# Side-chain replacements in a nanobody against RQC P-site tRNA stabilizing factor

Target, bacterial RQC P-site tRNA stabilizing factor: MRLDKYLKISRLIKRRTVANEACDAGRVLVNEQQVRASYQVKPGDIIEINMGTRAVRVEVLSVQENVGKNDAPLLYRLLR

Starting nanobody, numbered sequentially along the chain: QVQLVETGGGLVQAGGSLRLSCAASGNIYSLGVMGWFRQAPGKQRELVAAISSSGITIYADSVKGRFTISRDNTKGSVYLQMNSLKPEDTAVYYCAADDSSSRYPIYDYWGRGTQVTVSS

None of these binders was made or assayed; all structures and binding effects are predictions.

## CDR3 and the neighboring loops

In round 1, the predicted binding outlook for Y104->M + P105->V was strongly negative relative to the starting design, the first parent. In the parent's CDR3, Y104 lay against target Y76 and L78, while P105 touched target P73 and Y76 and formed a backbone hydrogen bond with L78. The variant could not be placed reliably on the target. Loss of the aromatic ring, of proline's rigidity, or of both may have been responsible.

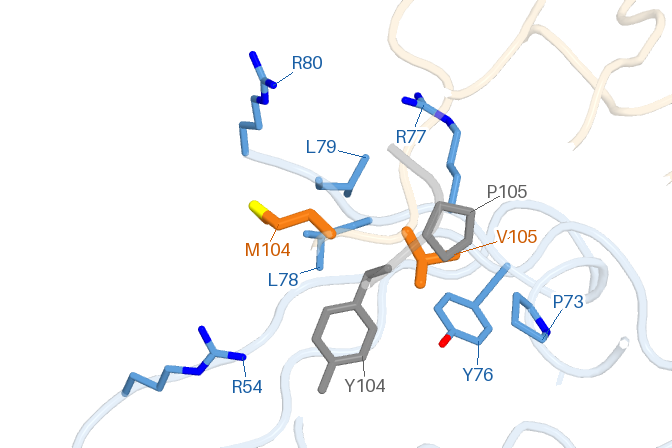
Y104->M + P105->V laid onto the parent's pose, with old side chains gray, new ones orange and target residues, including P73, Y76 and L78, blue. Here and below, any dashes link polar atoms that lie close in one sampled model; the text follows the consensus of the predictions, so the two can differ.

Y104->F, in round 2, left the modelled hold on the target about as it was, and the parent was retained. Phenylalanine kept the packing against target Y76 and L78, although binder I58 lost contact with target Q64. The tyrosine hydroxyl therefore appeared dispensable.

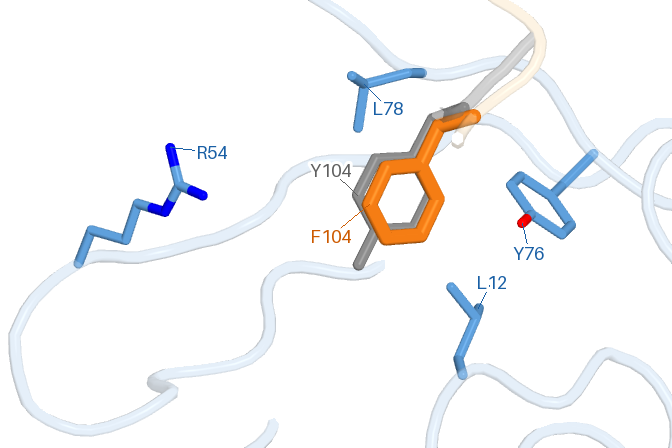
Y104->F with target L12, R54, Y76 and L78.

In terms of predicted binding, I56->L in round 3 was neither a gain nor a loss, and it was not adopted. Either isomer at this CDR2 position rested on target D71 and L74, suggesting that side-chain branching mattered little. Binder V33 also gained a contact with target P73.

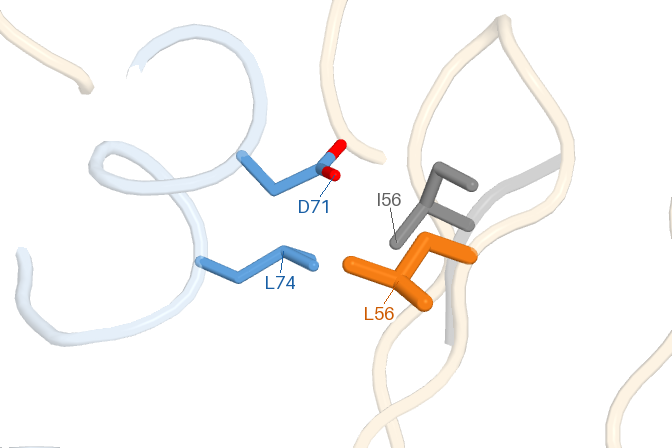
I56->L beside target D71 and L74.

Round 4 introduced P105->I + I106->L, and computed target engagement fell far below the parent's. Binder I106 had packed against target L78, next to the backbone hydrogen bond made by P105, but the variant had no dependable binding mode. Both new side chains were hydrophobic, so a change in shape or loop conformation seemed the likelier cause.

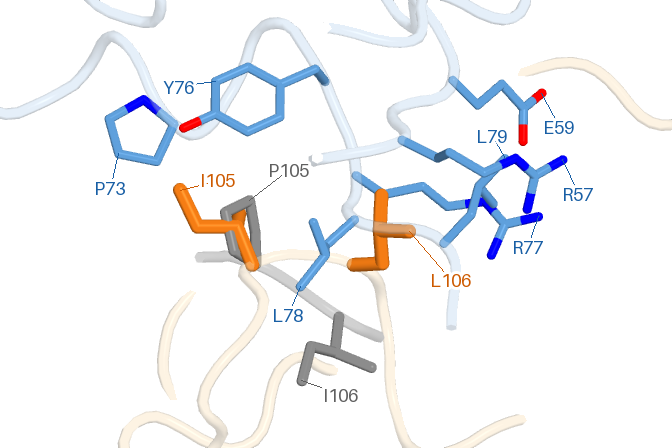
P105->I + I106->L laid onto the parent's pose, near target P73, Y76 and L78.

The round 5 variant, S54->D + P105->A, had much lower predicted affinity than the parent. Its position on the target was uncertain. Binder S54 in CDR2 had grazed target D71, so aspartate may have introduced charge repulsion, while alanine lacked the ring that had met target P73 and Y76. The two effects could not be separated.

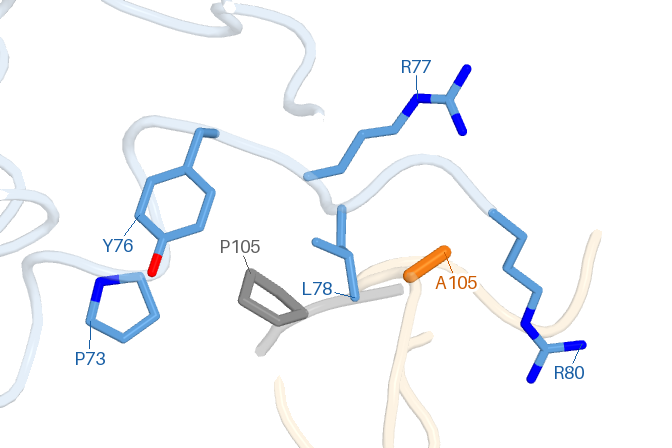
P105->A superimposed on the parent's pose, with target P73, Y76 and L78.

For I51->M in round 6, the computed binding outlook was neutral, and the parent stayed. Binder I51 in CDR2 had only brushed target L74, and methionine made no persistent contact, consistent with a position contributing little directly to the interface.

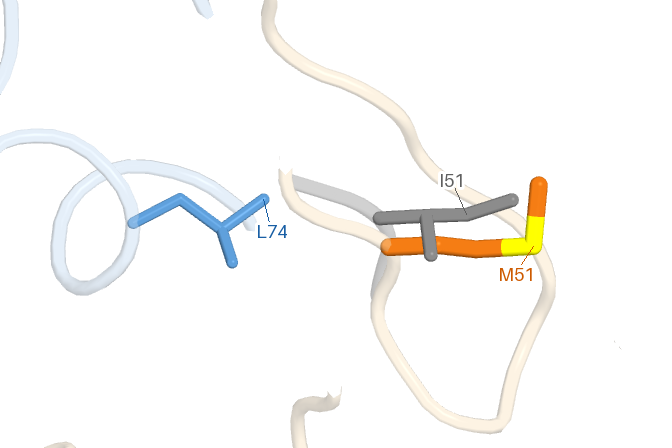
I51->M with target L74.

In round 7, V33->I + Y107->A left the predicted hold far looser than the parent's. Binder V33 in CDR1 had contacted target L74, and Y107 in CDR3 had covered target L61 and R77. No convincing complex emerged. Removing the large aromatic side chain was a plausible cause, although this round alone could not establish that.

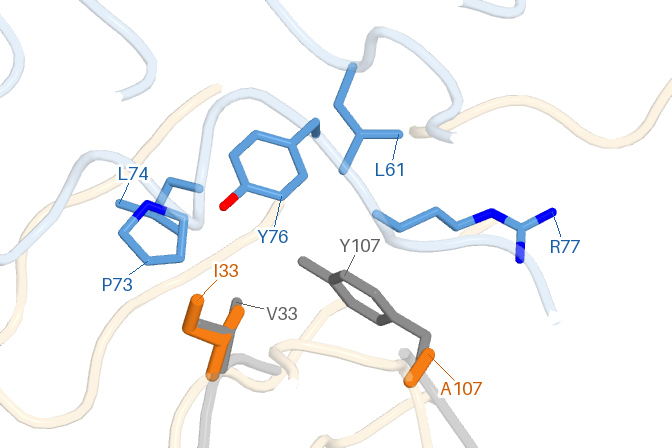
V33->I + Y107->A with target L61, L74 and R77.

For modelled binding, P105->F + D108->W in round 8 was a large step backward. Binder P105 had fitted against target P73 and Y76, whereas D108 had scarcely reached target R80. The variant could not be positioned with confidence. The bulky rings may have crowded the interface or reshaped CDR3.

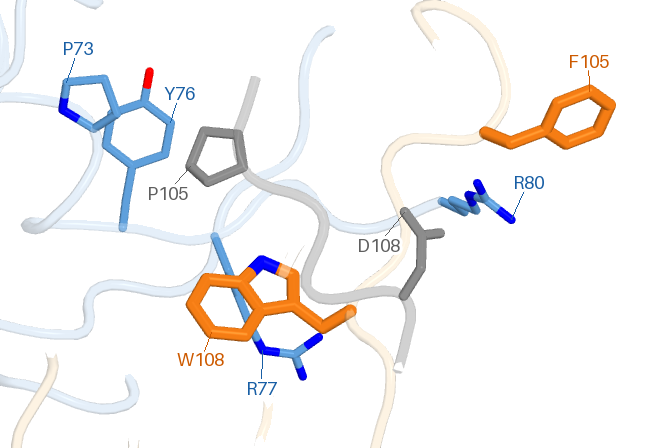
P105->F + D108->W laid onto the parent's pose, beside target P73, Y76 and R80.

With I56->K + P105->I in round 9, predicted engagement was sharply reduced. Lysine might have paired with target D71, which binder I56 had touched, but there was no reliable structure in which to check. Every variant lacking P105 had fared similarly, implicating its ring in packing and in aligning the backbone with target L78, although it was never replaced alone.

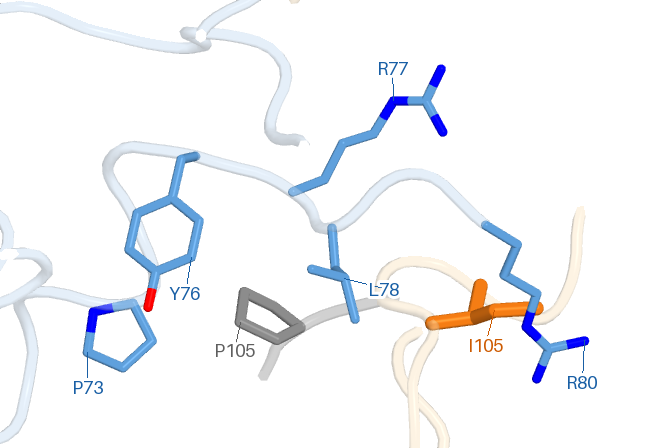
P105->I superimposed on the parent's pose, with target P73, Y76 and L78.

## CDR2 and the surface around target L74

The round 10 variant, S52->G + D108->G, had lower computed affinity than the parent. Binder S52 had packed against target L74, which glycine hardly reached, and position 108 lost its marginal contact with target R80. Reduced packing or greater loop flexibility could have accounted for the decline.

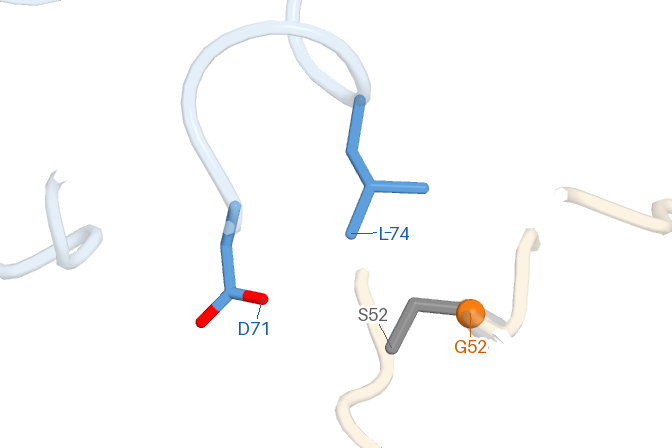
S52->G beside target D71 and L74.

In round 11, the predicted outlook for I58->D was strongly negative. Binder I58 had rested on target Q64 and L74, and the variant found no well-defined placement. Burying a carboxylate against leucine would carry a desolvation cost, a likely reason for the result.

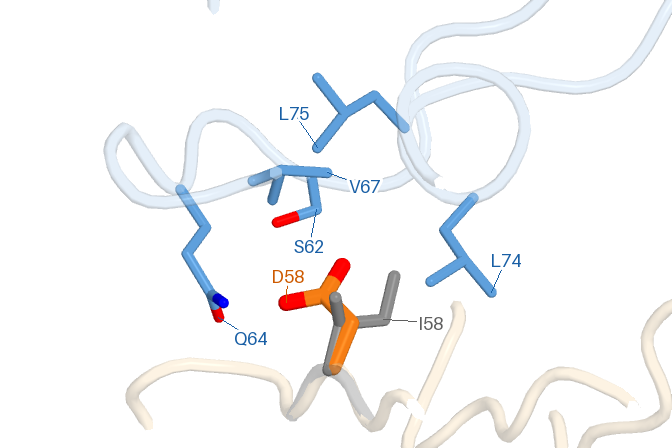
I58->D laid onto the parent's pose, near target S62, Q64 and L74.

I58->W, in round 12, left the modelled hold much looser than the parent's. Again no trustworthy complex was obtained. Tryptophan preserved hydrophobicity but was probably too large for the space beside target Q64 and L74. Together with the aspartate result, this suggested that both size and polarity mattered here.

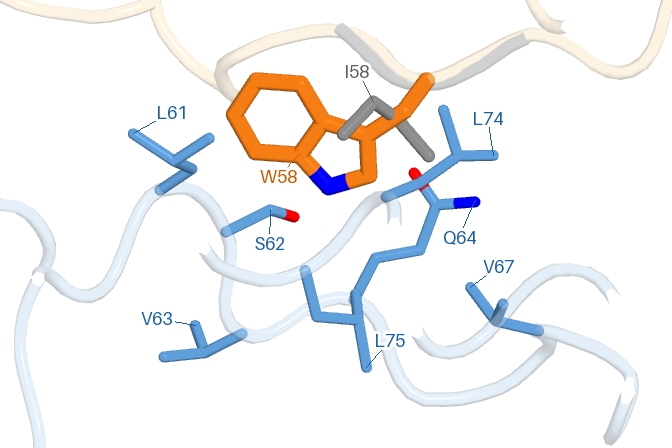
I58->W superimposed on the parent's pose, with target L61, Q64, V67 and L74.

## The rim of the interface

In terms of predicted binding, I56->G + I106->E in round 13 was an improvement, and the variant became the parent. Glycine gave up most of the packing against target D71 and L74. Glutamate in CDR3 kept the contact with target L78 and added a salt bridge to target R80. Its methylene groups and charged tip seemed suited to that mixed surface, but neither replacement was tried alone against the starting design.

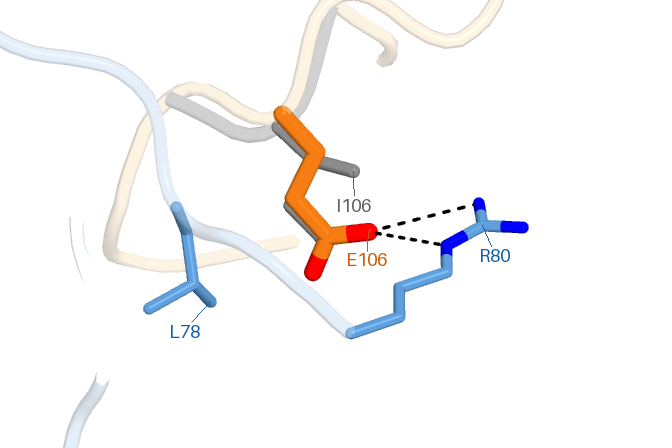
I106->E with target L78 and R80.

Round 14 added Y29->S + D98->T, which improved computed engagement, and both replacements were carried forward. Neither position, in CDR1 and CDR3 respectively, made lasting contact with the target before or after. Elsewhere, binder V33 gained packing against target P73, framework F37 met target R77, and S52 formed a hydrogen bond to target D71. Binder I58 and Y107 lost their respective contacts with target Q64 and L61. An indirect adjustment of the loops was possible, but the contacts did not identify a cause.

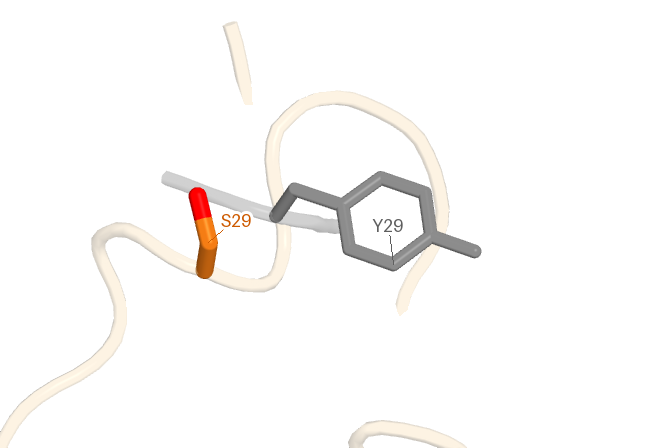
Y29->S, with no target residue near enough to be drawn.

The round 15 variant, T57->A + E106->L, roughly matched the parent in predicted affinity and was not kept. Binder position 57 in CDR2 only skimmed target Q64 and L74 with either side chain. In this parent, E106 packed against target L78 without the earlier salt bridge, and leucine touched both L78 and R80. A negative charge at position 106 thus appeared unnecessary.

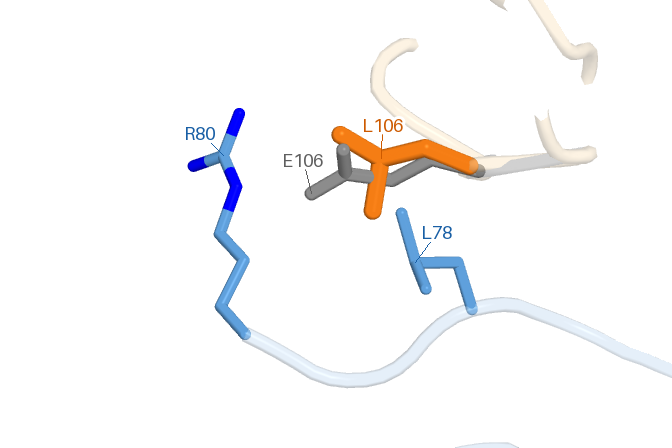
E106->L beside target L78 and R80.

## CDR1 and CDR2 near target P73 and L74

In round 16, the modelled binding outlook for V33->I was positive, and this variant became the parent. Both side chains contacted target P73 and L74, so the extra carbon probably filled the space against this nonpolar patch more snugly. The result also pointed to Y107->A as the damaging replacement in round 7, although the parents differed.

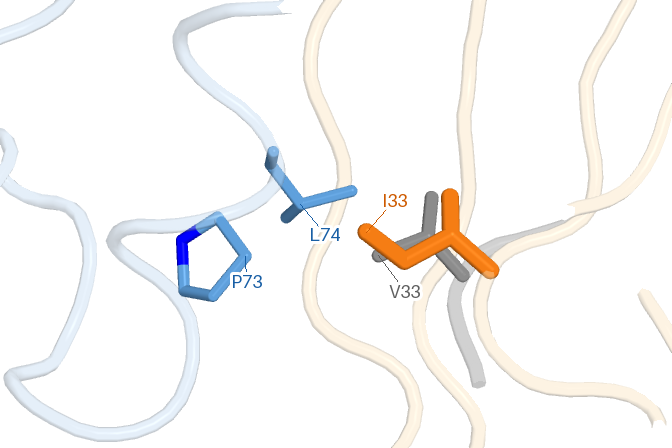
V33->I with target P73 and L74.

I51->D, in round 17, left the predicted hold looser than the parent's and was not adopted. Both residues made only glancing contact with target L74, but the backbone hydrogen bond between binder T57 and target Q64 disappeared. Because methionine had been tolerated, position 51 may need a nonpolar side chain to support CDR2 from within.

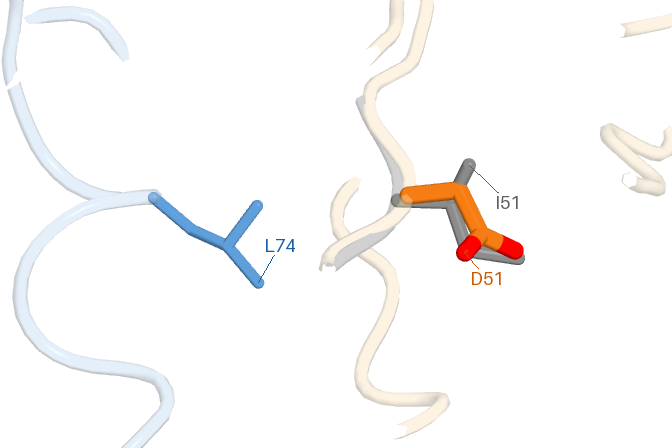
I51->D near target L74.

## The interface as a whole

The best design, from round 16, carried Y29->S + V33->I + I56->G + D98->T + I106->E. Its interface was confidently modelled, and its predicted binding was far better than that of the starting nanobody.

Final sequence: QVQLVETGGGLVQAGGSLRLSCAASGNISSLGIMGWFRQAPGKQRELVAAISSSGGTIYADSVKGRFTISRDNTKGSVYLQMNSLKPEDTAVYYCAATDSSSRYPEYDYWGRGTQVTVSS

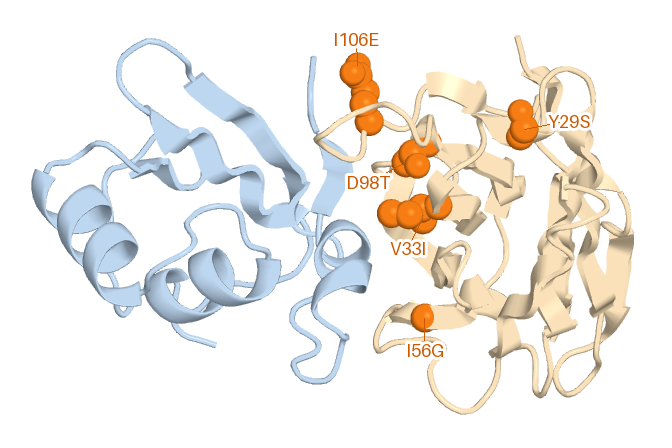
The final complex, with the target pale blue, the binder pale orange and side chains that differ from the start as orange spheres.

The predictions favored a CDR3 lying along the target strand from Y76 to L78. This called for an aromatic residue at binder position 104, finally nestled among target L12, V56, Y76 and L78, along with proline at 105 and probably tyrosine at 107 against target R77. Position 106 accepted either glutamate or leucine against target L78.

Around target P73 and L74, the models favored isoleucine at binder positions 33 and 58. The small polar binder residues S52 and S54 hydrogen-bonded to target D71, and T57 made a backbone hydrogen bond with target Q64. Framework F37 and L47 supplied hydrophobic cover for target L61.

The predictions argued against aspartate at binder position 51 or 58 and against tryptophan at 58. On the less direct evidence of paired replacements, they also disfavored replacing P105, truncating Y107, or placing glycine at both 52 and 108.